Biochemist: A phenylalanine on one strand of the target, a DUF4286 domain-containing protein from Flavobacteriales, lies against a nanobody's CDR3. I number both chains sequentially, without antibody conventions.

The target: MIIYNTTFFVDAAVEEEWLEWFQNEQITNYLEKKHFSEGRFAKVTSHEQDGTVSYAMQLFCENQEKLMQFRKDILPYLQTESLKKFGTKVLSFETEMLHIKDFGSN

The starting nanobody: QVQLQESGGGLVQAGGSLRLSCKASGIILLDAYTTWYRQAPGKERELVALIRGDDFTFTVDSVKGRFTISRDNVQNTVYLEMNNLKPEDTAVYYCNAFAIGLARHYWGQGTQVTVSS

Structural biologist: That is the target's F9, near strand residues L91 to E94, a loop carrying T88, and a helical surface from P76 to K84. Every structure and binding effect here is computed rather than measured.

Biochemist: The opening round is F98D in the nanobody's CDR3, where F98 rests on target F9 and L91. Where does it stand against the start?

Structural biologist: Far behind in predicted binding, with no reliable placement on the target. Aspartate probably puts a charge where a hydrophobic patch needs covering.

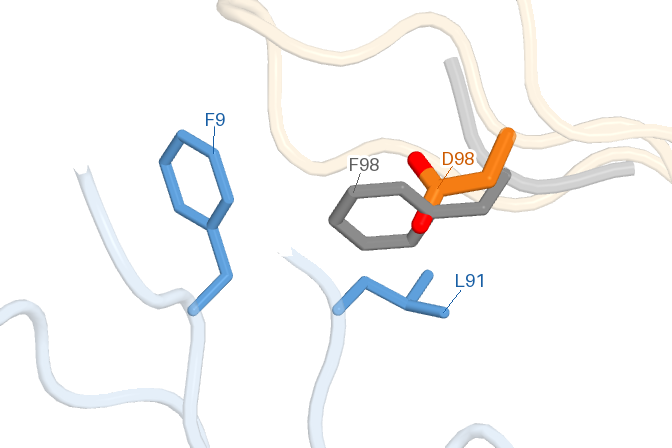
F98D beside target F9 and L91, with the old side chain gray, the new orange and target residues blue. Dashes in these pictures mark polar contacts in a single prediction; the text follows the consensus of the predictions, so the two can differ.

Biochemist: In CDR2, R52 hydrogen-bonds to the target's S92 backbone and forms a salt bridge with E94. What does R52Y do to the complex?

Structural biologist: It strengthens it in the prediction, becoming the best design so far. Tyrosine hydrogen-bonds to E94, and binder F56 gains target P76. A stiffer side chain that still reaches E94 may outweigh the lost salt bridge.

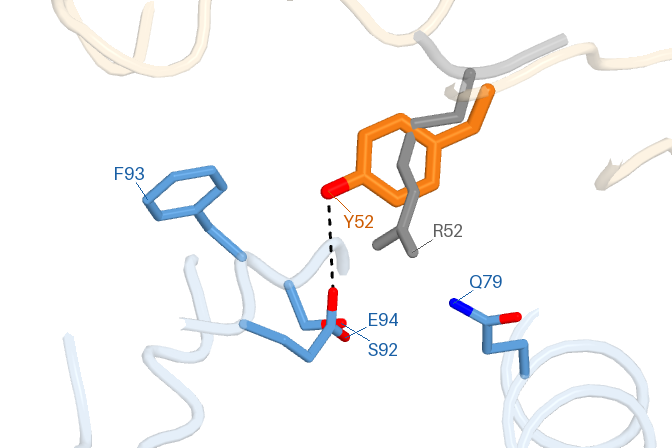
R52Y with target Q79, S92, F93 and E94.

Biochemist: CDR1's Y33 touches target L91 and S92 and hydrogen-bonds to the S92 backbone. What happens with Y33H?

Structural biologist: Predicted binding improves, so H33 stays. It keeps L91 and the backbone bond. Binder Y52 now also bonds to that backbone and leans on E94, though framework L47 leaves target G87. Perhaps the smaller ring lets its neighbor settle.

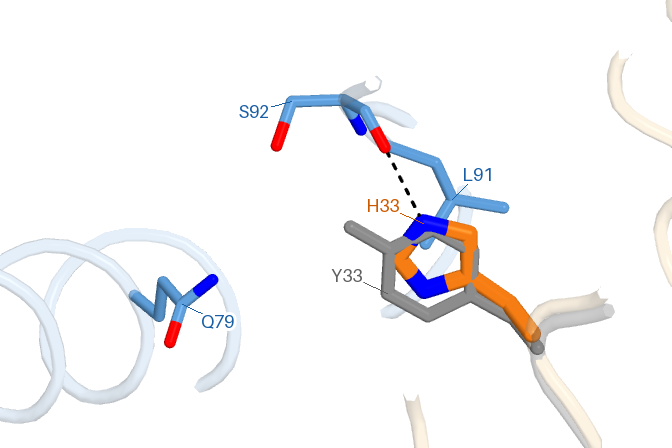
Y33H with target Q79, L91 and S92.

Biochemist: CDR3's A103 touches target F9. If the design acquires A103V, which way would binding move?

Structural biologist: Probably nowhere; the prediction stays flat and the mutation is left out. Valine keeps F9 and adds target Q49 and T52, contacts that apparently contribute little.

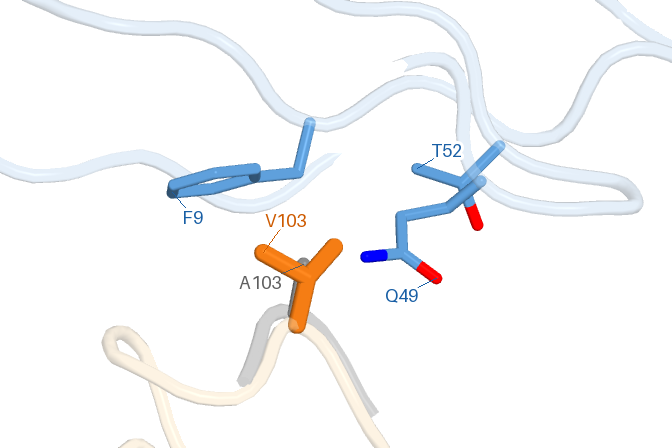
A103V with target F9, Q49 and T52.

Biochemist: CDR1's T35 sits against target T88. Where does T35L stand?

Structural biologist: Far behind the best design so far, computationally. Leucine still touches T88, but binder H33 loses L91, and Y52 trades E94 for Q79 and L91. The extra bulk seems to displace its neighbors.

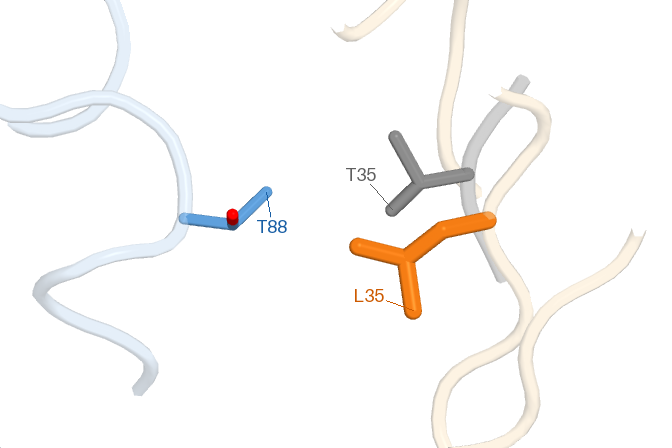
T35L with target T88.

Biochemist: Binder Y52 holds target S92 and E94, F56 covers P76, Q79 and L83, F58 covers T80, L83 and K84, and I100 meets F9 and F93. What does Y52F+F56Y+F58D+I100L do?

Structural biologist: It greatly weakens the modelled complex, leaving no trustworthy pose. Losing the Y52 hydroxyl and putting charge against L83 are both suspects, but neither is isolated.

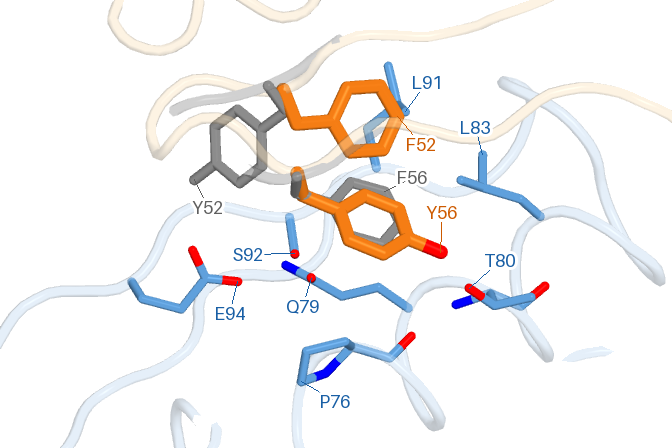
Y52F and F56Y, laid onto the earlier design's pose, with target P76, Q79, T80, L83, L91, S92 and E94.

Biochemist: What happens with T35S+Y52F+F58K+I100F, which changes the binder's contacts with T88, E94, the helix and F9?

Structural biologist: Predicted binding deteriorates sharply, and the placement is uncertain. As in the previous round, the Y52 hydroxyl goes and position 58 becomes charged, though any of these mutations could be responsible.

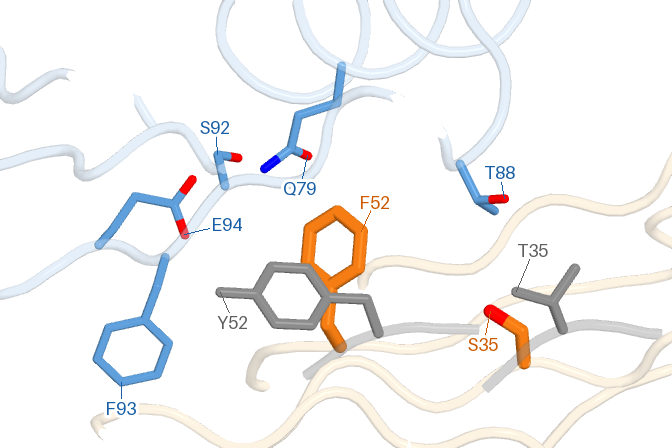
Y52F and T35S with target Q79, T88, S92, F93 and E94.

Biochemist: CDR3's L102 only grazes target Q49. Which way would L102R move binding?

Structural biologist: It is expected to stay about level, so leucine remains. Arginine finds no lasting partner, suggesting this position lies outside the working interface.

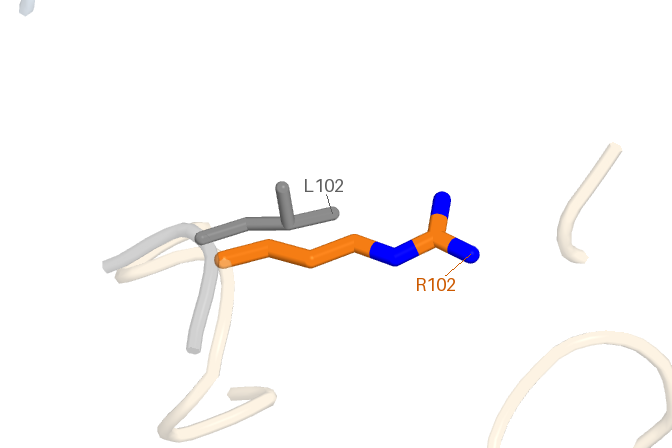
L102R, with no target residue close enough to be drawn.

Biochemist: Binder F56 and F58 cover the helix, while F98 and I100 flank target F9. Where does F56I+F58Y+F98M+I100Q stand?

Structural biologist: Far behind in the prediction. Most contacts persist, and binder H33 and Y52 gain F93, but I56 misses L83 and A103 loses F9. Replacing two aromatic rings may loosen the fit, although no single mutation can be blamed.

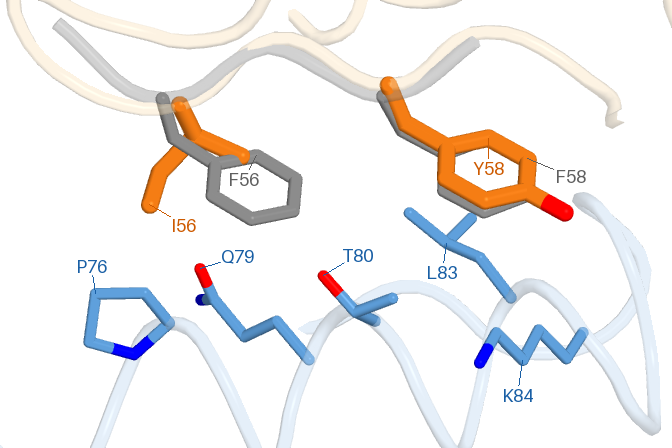
F58Y and F56I with target P76, Q79, T80, L83 and K84.

Biochemist: Binder H33 touches target L91 and bonds to the S92 backbone. What does H33F do?

Structural biologist: It weakens the computed complex considerably. Phenylalanine touches L91 and S92 but cannot make that hydrogen bond, and binder Y52 loses its own bond to S92. Tyrosine and histidine both supplied a polar group, which seems to be the requirement.

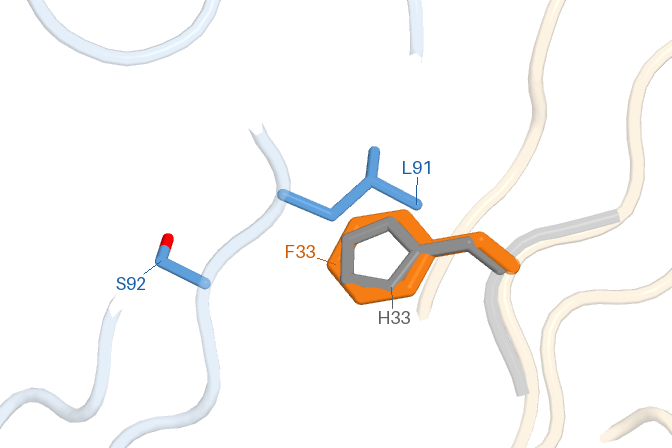
H33F with target L91 and S92.

Biochemist: CDR2's L50 shares target L83 with F56, Y52 holds E94, and F98 covers F9 and L91. What happens with L50Y+Y52G+F56L+F98L?

Structural biologist: Predicted binding falls steeply, with no dependable docking. Three rings disappear and position 50 grows, plausibly spoiling the fit on both helix and strands.

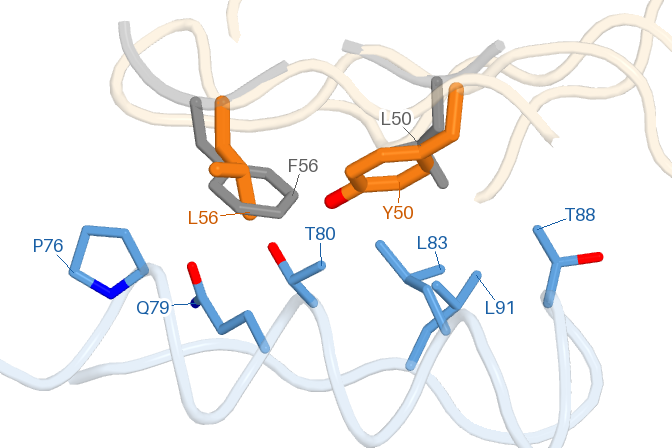
F56L and L50Y with target P76, Q79, T80, L83, T88 and L91.

Biochemist: And if the design acquires L50I+F56L+F98Y+L102P, altering the residues on target L83 and F9 and the one near Q49?

Structural biologist: Sharply downward, most likely, and no convincing pose emerges. Even conservative swaps change shape, and proline may distort CDR3, but the causes cannot be separated.

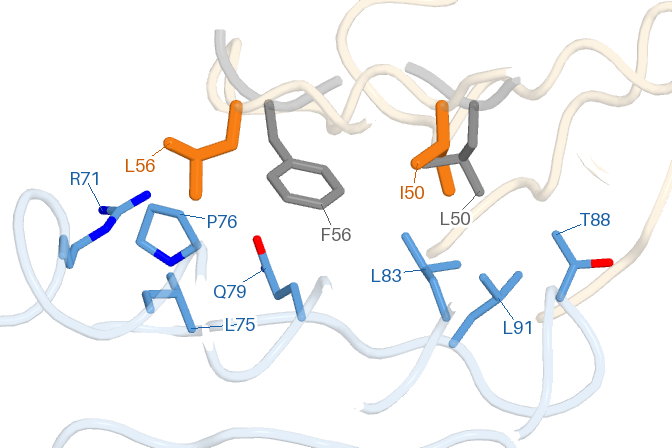
F56L and L50I with target R71, L75, P76, Q79, L83, T88 and L91.

Biochemist: Binder F56 lies on the helix, and F98, I100 and A103 surround target F9. Where does F56S+F98Y+I100N+A103L stand?

Structural biologist: Far behind, by prediction, and without a settled position. Adding polar groups at both hydrophobic patches is a possible explanation.

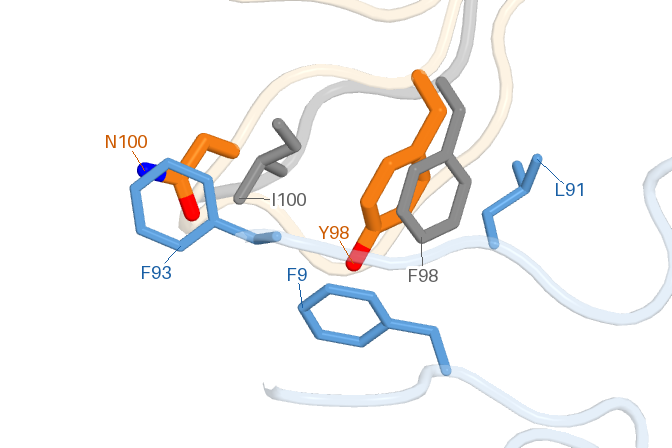
F98Y and I100N, laid onto the earlier design's pose, with target F9, L91 and F93.

Biochemist: Binder Y52 hydrogen-bonds to target E94 and the S92 backbone. What does Y52H do?

Structural biologist: It weakens the predicted complex. Histidine loses both bonds and rests on F93, which binder H33 and F98 now touch too. It is probably too short to reach E94 as tyrosine and arginine do.

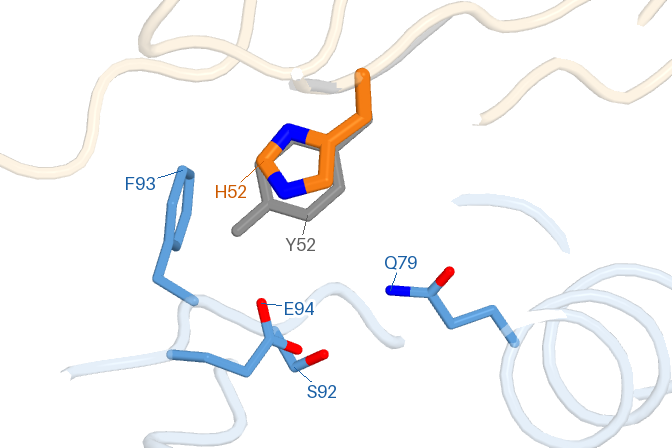
Y52H with target Q79, S92, F93 and E94.

Biochemist: Binder H33 bonds to S92, F56 covers the helix, I100 meets F9 and F93, and CDR3's H105 brushes target T88 and L91. What happens with H33V+F56Y+I100M+H105P?

Structural biologist: Modelled binding deteriorates badly, and the pose is unreliable. Valine lacks the polar group that position 33 seems to need, though the other mutations may contribute.

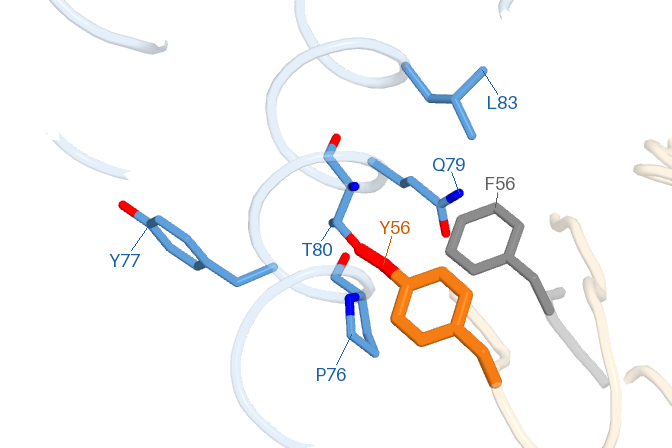
F56Y with target P76, Y77, Q79, T80 and L83.

Biochemist: Binder I28 in CDR1 and R104 in CDR3 have no stable partners, I100 touches F9 and F93, and A103 touches F9. Which way would I28N+I100R+A103V+R104K move binding?

Structural biologist: Upward, the prediction says, and all four carry forward. R100 leaves F9, keeps F93 and hydrogen-bonds to the E94 backbone. V103 holds F9, while N28 and K104 remain unengaged. Binder H33, Y52 and F98 gain F93, although Y52 loses its S92 bond and its packing against E94. The new backbone bond may help, and A103V alone was neutral, but nothing isolates I100R.

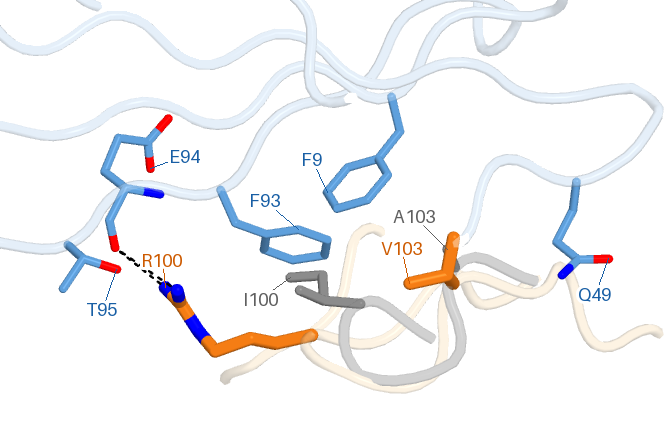
I100R and A103V with target F9, Q49, F93, E94 and T95.

Biochemist: Binder F56 spans target P76, Q79 and L83. Where does F56V stand?

Structural biologist: Far behind the best design so far in predicted binding. Valine only skims Q79, which binder Y52 now touches. This helical surface apparently needs a broad side chain.

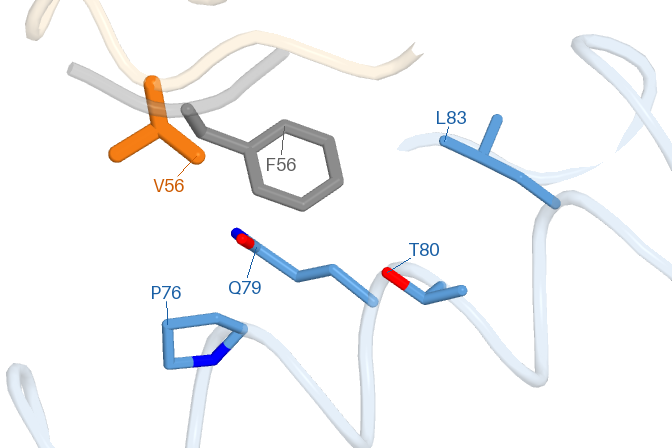
F56V with target P76, Q79, T80 and L83.

Biochemist: Binder L50 rests on target L83. What does L50A do?

Structural biologist: It weakens the modelled complex. Alanine scarcely reaches L83, binder L47 regains G87, and Y52 exchanges F93 and its E94 bond for Q79 and L83. The tyrosine seems to slip toward the vacated space.

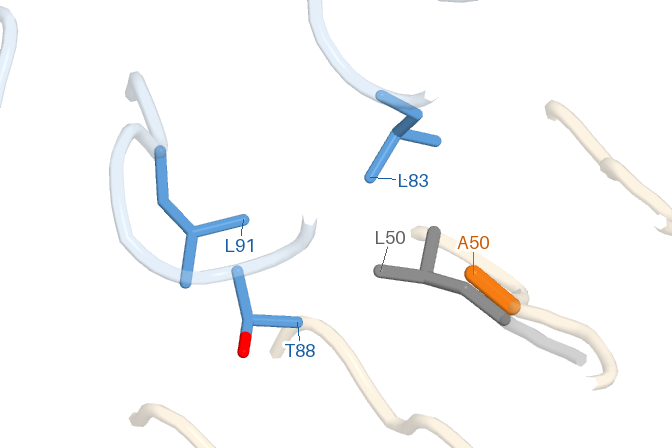
L50A with target L83, T88 and L91.

Biochemist: Binder F58 covers T80, L83 and K84, F98 covers F9, L91 and F93, A99 grazes F93, and H105 brushes T88 and L91. What happens with F58L+F98A+A99Y+H105Y?

Structural biologist: Predicted binding drops heavily, with no credible pose. The new tyrosines presumably cannot replace the two lost phenylalanines, though individual effects are unknown.

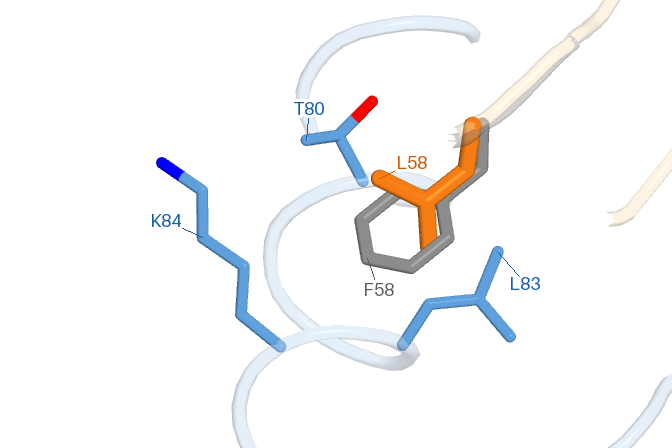
F58L, laid onto the earlier design's pose, with target T80, L83 and K84.

Biochemist: Which design is best overall?

Structural biologist: The one carrying I28N+Y33H+R52Y+I100R+A103V+R104K. Its predicted binding far exceeds the start's, and its interface is modelled with confidence.

Its sequence: QVQLQESGGGLVQAGGSLRLSCKASGINLLDAHTTWYRQAPGKERELVALIYGDDFTFTVDSVKGRFTISRDNVQNTVYLEMNNLKPEDTAVYYCNAFARGLVKHYWGQGTQVTVSS

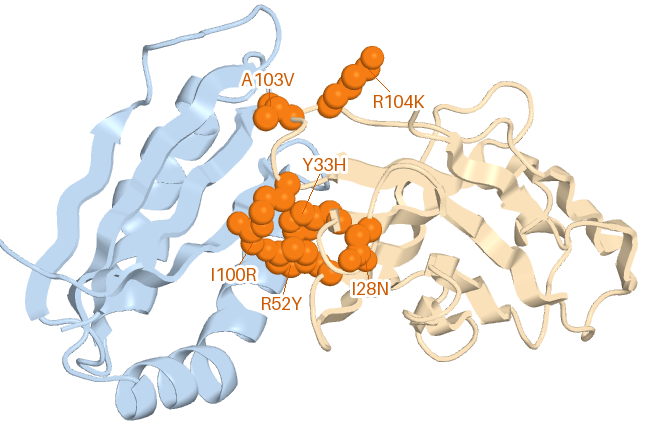
The whole final complex, target pale blue and binder pale orange, with side chains that differ from the start as orange spheres.

Biochemist: So what does this target want from a binder?

Structural biologist: The predictions favor two hydrophobic patches covered, with hydrogen bonds along the strand between them. Binder F98 covers target F9, L91 and F93, with V103 alongside. Binder L50, F56 and F58 surround L83 on the helix, although F58 is never changed alone. Position 33 does best with histidine bonding to the S92 backbone, and position 52 with tyrosine reaching E94. R100 adds a bond to the E94 backbone, and framework Y37, never varied, bonds to T88.

They disfavor charge at 98, a purely hydrophobic ring at 33, leucine's bulk at 35, and shorter side chains at 50, 52 or 56. Changing several of these central residues together is consistently predicted to cost binding.